Q: What is the target, and where does the binder sit?

A: The target is bacterial small ribosomal subunit protein uS17. The binder, an antibody Fv, sits mostly against beta strands that mix hydrophobic and charged side chains.

Q: Here is the target sequence: MKQNQARKQTRIGVVIGTKMQKTVTVLVERQVQHPLYKKFIRRKKKYLAHDEYEKCKVGDVVRIVETRPISKRKRWRVQEIIGLSPSKEKTIEEKKNDTSSDTSQSS

And the starting Fv: VH: DVKLVESGGGLVKLGGSLKLSCAASGFTLSDFSMSWVRQTPEKRLELVATIYDSFDLKYHPDTMKGRFTISRDNAKNTLYLQMSSLKSEDTALYYCARDLEYDDTEIAYWGQGTTLTVSS VL: DVVMTQTPLSLPVSLGDPASISCRSSQSLLLSDGDNLLHWYLQKPGQSPKLLIYKASNRFSGVPDKFSGSGSGTDFTLKISRVEAEDQGVYFCSQSLKGRPTFGGGTKLEIK

Folding the sequences together gives this model.
Amino acid sequence: MKQNQARKQTRIGVVIGTKMQKTVTVLVERQVQHPLYKKFIRRKKKYLAHDEYEKCKVGDVVRIVETRPISKRKRWRVQEIIGLSPSKEKTIEEKKNDTSSDTSQSS
Amino acid sequence: DVKLVESGGGLVKLGGSLKLSCAASGFTLSDFSMSWVRQTPEKRLELVATIYDSFDLKYHPDTMKGRFTISRDNAKNTLYLQMSSLKSEDTALYYCARDLEYDDTEIAYWGQGTTLTVSS
Amino acid sequence: DVVMTQTPLSLPVSLGDPASISCRSSQSLLLSDGDNLLHWYLQKPGQSPKLLIYKASNRFSGVPDKFSGSGSGTDFTLKISRVEAEDQGVYFCSQSLKGRPTFGGGTKLEIK
């Protein structure tokens, strides 16, 4: 019987950097309500996430999950590649018009 | 207390359009991924659309693409589903759904549903 | 698409007896971190679905400990240790890979 497992935090964001070995930079944007003005504003935060198999590309939509620190600044890892960002999907659509078609569900 | 109340269902002719609403209370809508899930007359559950809490990224299954659009108004704490080009197989009970935790994707909370009937 | 297959489709049970429901997926639901993205719901007559078990074996808040989930990968089981009248309804399994759930066909549990 498994009990008292800590619940891990997750984030969904877009990969904006892949230059580091087995590490991706993930941008997360949320709308939060300003505590004084009550208007919704956009807040962006960058996360360093471990990409063990180096499958992520810039423009991928990913879920990252909290993990034990892999290094000083790397407390997250890529759990899943969910899809492509809207701008990346648009680029692929334009390539389909110019070349042979690909499935929209790749990557 | 998490509460989701769907509205806007009704009888619509083939090819017609309808917009469903889901009023959320007890939580801030923009903090969670939200979904529309429908239950067919045969009692099958099917995902209709998901809106993620980051960048308002959206997913629609292929059978819904181009016909259904999920959206939300965070100031009103309300989720929407715009439906067009309705087919008889779209007849179903439509549920608004929220995931369990911040950025998790397992559905934990369901509304009571609103019925859409598409007549021939 | 991930296909979810439940058995049995109908489960008549005597009051007080245990019950067991099987769910099989067409793809592994096991993530590299050990989580299985398999969830169980109960839809009582006239109600919306309610979460019972998430990630194969974790009981949702307020769910009695007579409900337990097990399994990994592609084969999963929901067990009810002692069935009572309030446990009647349709049980659904669901996977949530990529935040794109698909659902099993349901198992109708009735007191016979």

How should I read the results?

A: All structures and outcomes are computed predictions about the interface, not measurements. HC and LC mark binder heavy- and light-chain residues, numbered sequentially along each chain; unmarked residues are the target's. Each mutant is compared with the parent sequence, the best design so far.

Q: LC Gly99 only grazes Arg63. What does LC G99L do?

A: It is computed to be strongly unfavorable, leaving no reliable pose. The loop may need glycine's small size or flexibility.

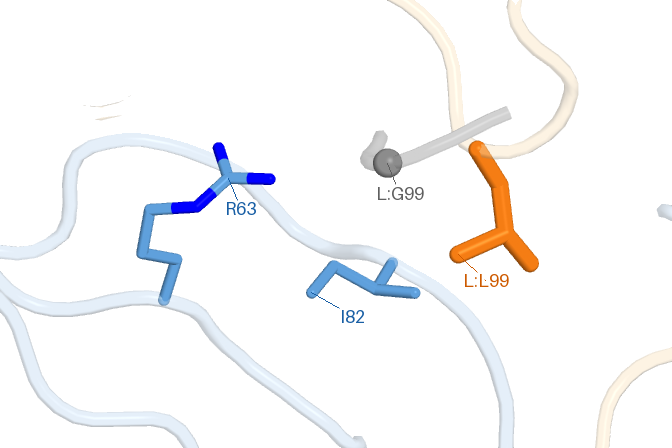
LC G99L overlaid on the parent pose near Arg63 and Ile82, with the old residue gray, the new orange and the target blue. Throughout, dashed lines are the polar contacts of just the one model drawn; the text follows the consensus of the predictions, so the two can differ.

Q: HC Leu57 rests against Val61 and Pro86. How about HC L57K?

A: This swap is also computed to be strongly unfavorable, with no convincing placement. Lysine's charge probably suits these nonpolar neighbors poorly.

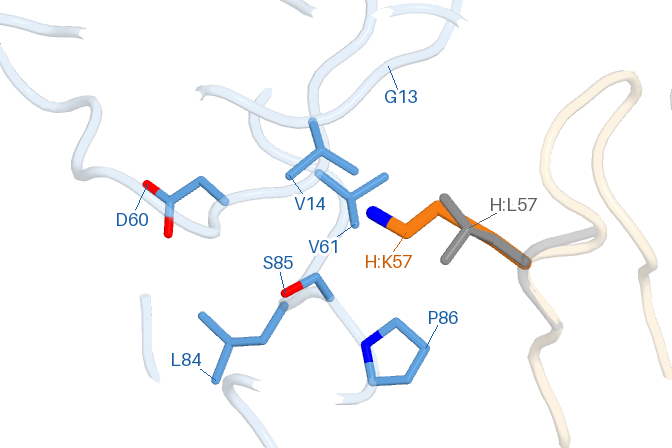
HC L57K overlaid on the parent pose near Val14, Val61 and Pro86.

Q: HC Tyr102 contacts Arg11, hydrogen-bonds to Arg30, and bonds to Thr10 through its backbone. And HC Y102E?

A: The computed effect is neutral. Glutamate merely brushes Arg30, and HC Asp103 loses its packing with Arg11, so the ring seems dispensable.

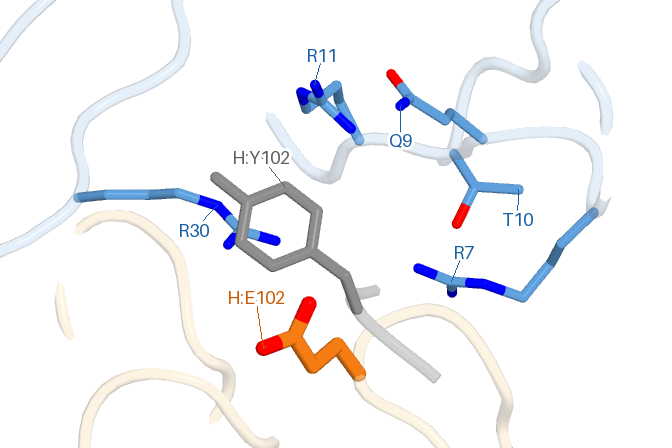
HC Y102E beside Thr10, Arg11 and Arg30.

Q: HC Leu100 lies against Arg7, while LC Ser96 has no consistent target contact. What about HC L100I with LC S96D?

A: Together they are computed to be highly unfavorable, and no dependable pose emerges. Altered branching or the new charge could disturb the loops, but neither swap is isolated.

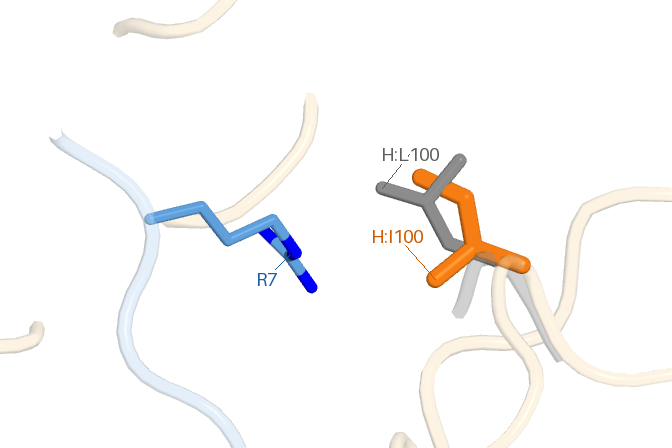
HC L100I beside Arg7.

Q: LC Leu37 and LC Leu97 both skim Glu80. What happens with LC L37R and LC L97V?

A: The pair is computed to be favorable and enters the parent sequence. Valine still skims Glu80, and arginine sits near the like-charged Arg63. LC Leu31 gains packing with Glu80 and LC Asp35 a hydrogen bond to Gln79, while HC Asp103 loses packing with Thr10. The benefit may come indirectly, from a better-seated light-chain loop.

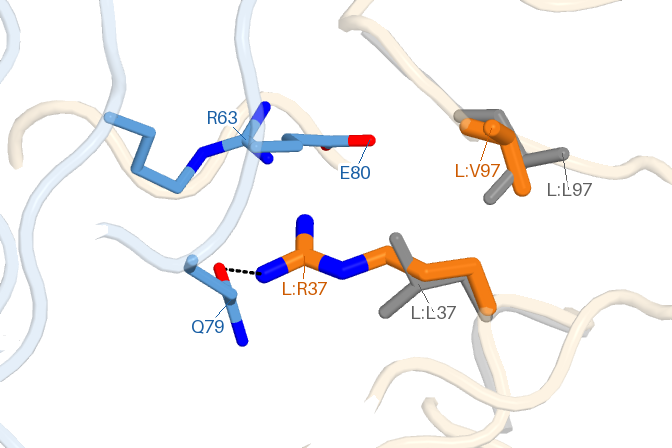
LC L37R and LC L97V near Arg63, Gln79 and Glu80.

Q: HC Phe55 covers Val14, Leu27, Val28 and Glu29, pairing backbones with Glu29. What of HC F55M plus the reversal LC V97L?

A: This mutant is computed to be neutral, so the parent sequence stays. Methionine keeps those contacts except Val28, and leucine grazes Glu80. Another large hydrophobic side chain apparently serves this patch.

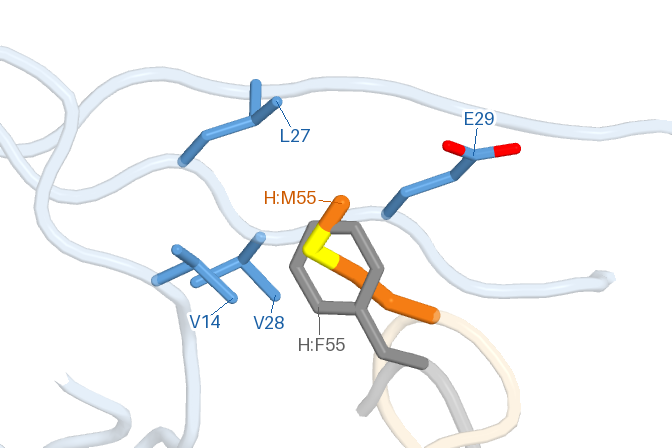
HC F55M against Val14, Leu27, Val28 and Glu29.

Q: HC Asp53 forms a salt bridge with Arg30. How does HC D53Q fare?

A: It is computed to be favorable and is carried forward. Glutamine lies against Arg30, while HC Asp103 loses a hydrogen bond to the Ile12 backbone and HC Thr105 its packing with Arg63. The salt bridge appears unnecessary, though these contacts don't explain the gain.

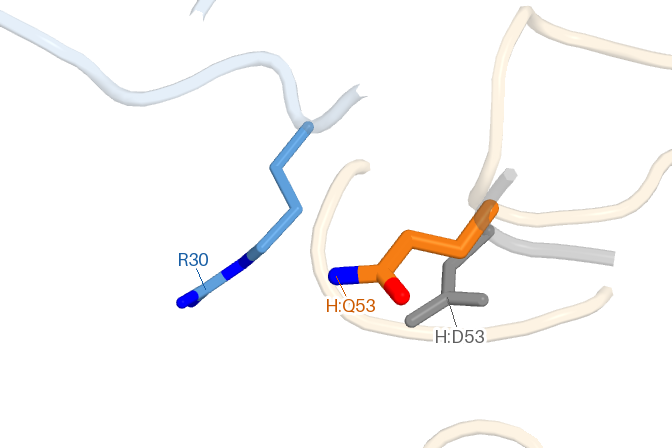
HC D53Q beside Arg30.

Q: HC Glu101 salt-bridges Arg7, and the HC Tyr102 backbone bonds to Thr10. What about HC E101D with HC Y102W?

A: The prediction is essentially unchanged, and neither is kept. The shorter aspartate loses Arg7, tryptophan leans on Arg11 and Arg30, and HC Asp31 gains a salt bridge to Arg30. Gains and losses may cancel.

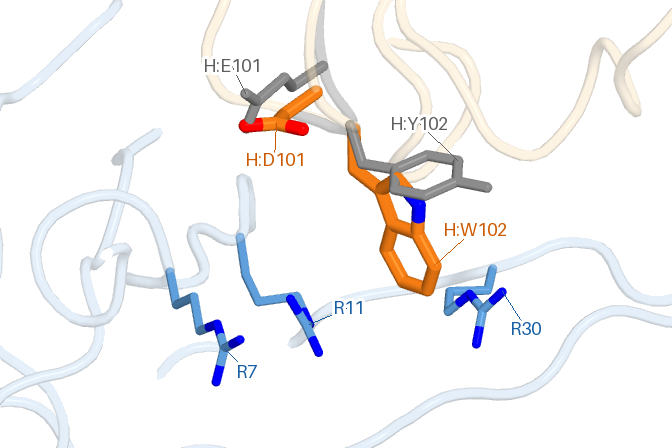
HC E101D and HC Y102W near Arg7, Arg11 and Arg30.

Q: Returning to HC Phe55 on the patch around Val14 and Leu27, what does HC F55N do?

A: That swap is computed to be unfavorable. The binder shifts, asparagine only brushes Gln31, and HC Asp56 gains a salt bridge with Arg42. A small polar side chain probably cannot anchor that hydrophobic patch.

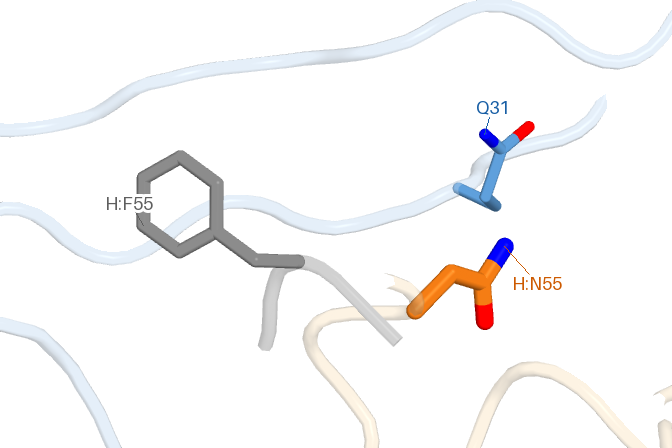
HC F55N near Gln31, with the parent overlaid on the mutant's pose.

Q: LC Asp35 hydrogen-bonds to Gln79, and LC Arg100 to the Ile82 backbone. And LC D35N with LC R100T?

A: The combination is computed to be strongly unfavorable, with no trustworthy pose. Disturbing either bond could loosen the light chain's hold, but their shares are unknown.

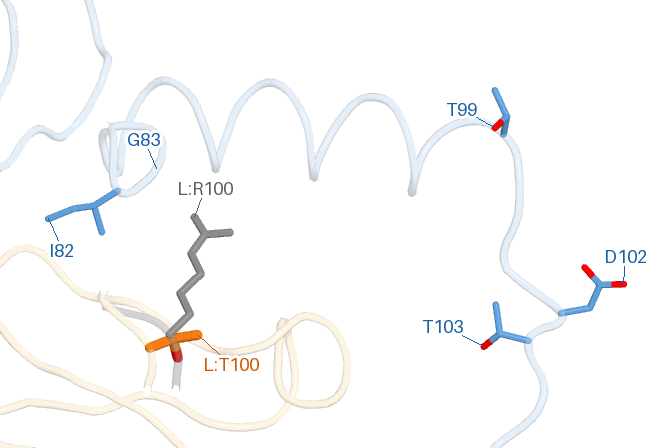
LC R100T near Ile82 and Gly83.

Q: HC Thr105 hydrogen-bonds to Arg63. What comes of HC T105S?

A: It is computed to be neutral, and threonine stays. Serine keeps the bond, and LC Arg37 gains one to Gln79. The hydroxyl likely matters more than the methyl group.

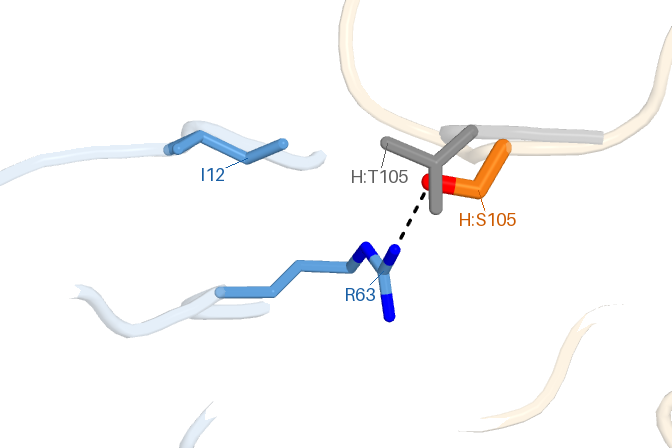
HC T105S near Ile12 and Arg63.

Q: HC Ser30 bonds to the Gln31 backbone and touches Phe40, while LC Arg37 is near Arg63. How do HC S30I and LC R37W do?

A: They are computed to be unfavorable. Isoleucine contacts Gln31, Val32 and Phe40, and tryptophan contacts Arg63 and Gln79. Hydrogen bonds form elsewhere, but serine's disappears, as do those from HC Thr105 to Arg63, LC Asp35 to Gln79 and LC Lys98 to Glu80. The added packing may not repay those losses.

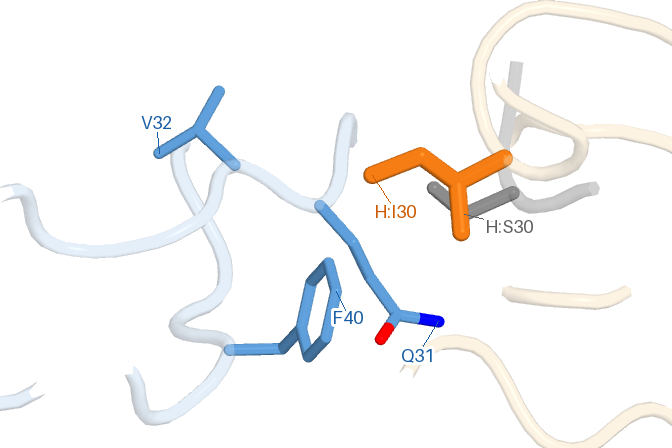
HC S30I beside Gln31, Val32 and Phe40.

Q: HC Ser54 bonds to the backbones of Ile12 and Glu29, and HC Leu57 meets Val61 and Pro86. What about HC S54Y with HC L57I?

A: This mutant is computed to be highly unfavorable and has no reliable placement. Tyrosine probably cannot fit where serine reaches the target backbone, although isoleucine may contribute.

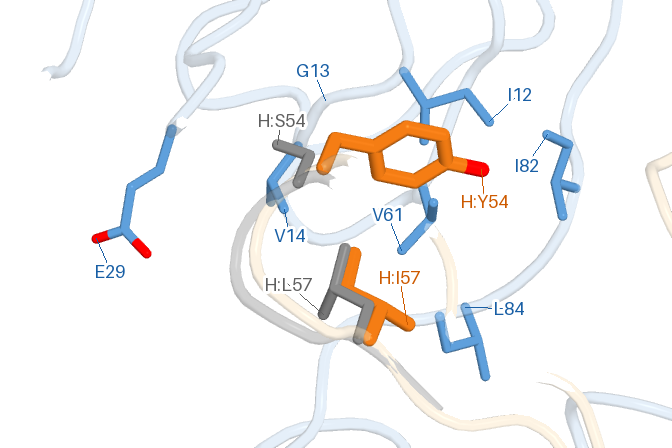
HC S54Y and HC L57I overlaid on the parent pose near Ile12, Glu29 and Val61.

Q: LC Ser32 grazes Arg77, and LC Arg100 bonds to the Ile82 backbone. What follows from LC S32R with LC R100H?

A: The result is computed to be unfavorable. The new arginine approaches Arg77, histidine makes no lasting contact, and other contacts rearrange. Charge repulsion, the lost Ile82 bond, or both could be responsible.

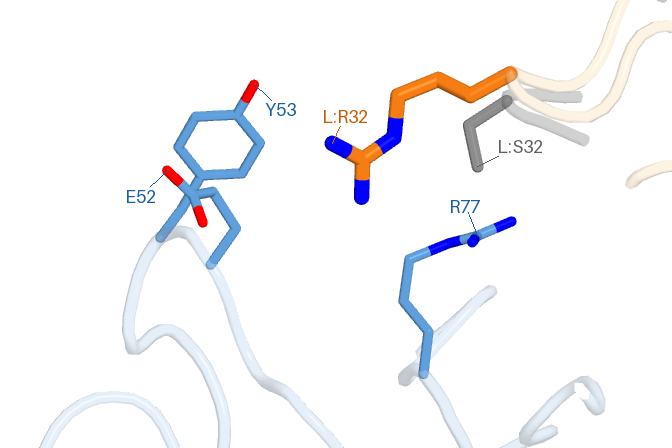
LC S32R near Glu52, Tyr53 and Arg77, with the parent overlaid on the mutant's pose.

Q: HC Gln53 rests on Arg30, and the HC Tyr102 backbone bonds to Thr10. How about HC Q53R with HC Y102W?

A: These swaps are computed to be favorable, and both join the parent sequence. Tryptophan lies against Arg11, HC Asp103 regains its bond to the Ile12 backbone, and the HC Asp104 backbone bonds to Thr10. Better seating of that loop may outweigh placing HC Arg53 near the positive Arg11. Tryptophan was neutral alongside HC E101D, so neither swap earns sole credit.

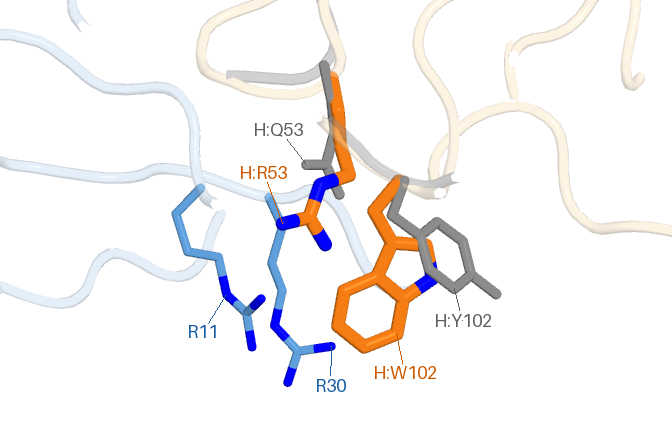
HC Q53R and HC Y102W near Arg11 and Arg30.

Q: HC Phe55 still covers Val14 and Leu27 through Glu29, and HC Thr105 bonds to Arg63. And HC F55V with HC T105N?

A: The pair is computed to be unfavorable. The binder shifts: valine pairs backbones with Glu29 and contacts Glu29, Arg30, Gln31 and Arg42, asparagine loses Arg63, and HC Trp102 moves from Arg11 to Arg7. Salt bridges appear elsewhere, but valine may be too small for the original patch, and the lost bond may also matter.

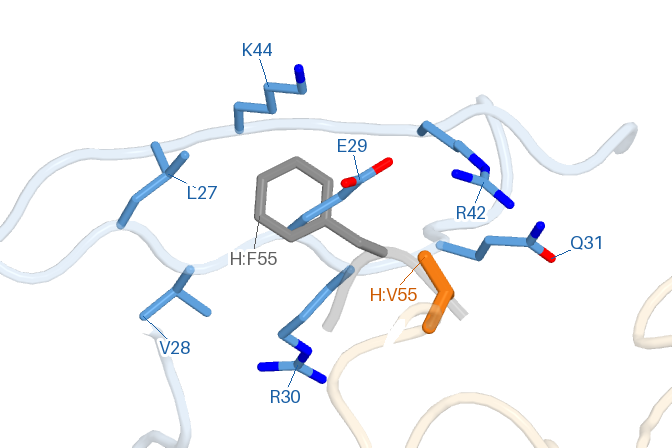
HC F55V near Leu27, Glu29, Arg30, Gln31 and Arg42.

Q: Which design comes out best overall?

A: The one carrying HC D53R, HC Y102W, LC L37R and LC L97V, which is computed to be far more favorable than the start and has a confidently predicted interface. Its sequence is: VH: DVKLVESGGGLVKLGGSLKLSCAASGFTLSDFSMSWVRQTPEKRLELVATIYRSFDLKYHPDTMKGRFTISRDNAKNTLYLQMSSLKSEDTALYYCARDLEWDDTEIAYWGQGTTLTVSS VL: DVVMTQTPLSLPVSLGDPASISCRSSQSLLLSDGDNRLHWYLQKPGQSPKLLIYKASNRFSGVPDKFSGSGSGTDFTLKISRVEAEDQGVYFCSQSVKGRPTFGGGTKLEIK

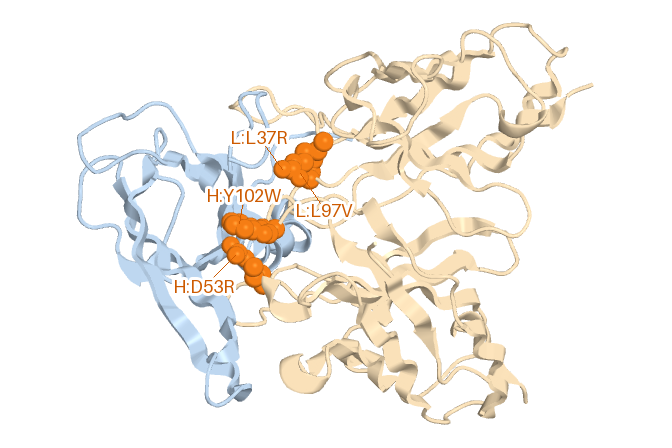
The final complex, with the target pale blue, the binder pale orange and the changed side chains as orange spheres.

Q: What does this target want from a binder?

A: The predictions favor a large hydrophobic side chain at HC 55 over Val14 and Leu27, leucine at HC 57 against Val61, and small hydroxyl side chains at HC 30, 54 and 105 for hydrogen bonds. They also favor keeping LC Gly99, LC Asp35 for Gln79 and LC Arg100 for the Ile82 backbone. HC 102 is tolerant, with tryptophan doing best alongside HC Arg53, and LC Arg37 is favored alongside LC Val97. Several of these preferences rest on paired swaps.

They disfavor small or polar residues at HC 55, lysine at HC 57, and bulk at LC 99 and probably HC 54. Charge matching alone is a poor guide, since the best predicted design gives up a salt bridge and places arginines near the target's own.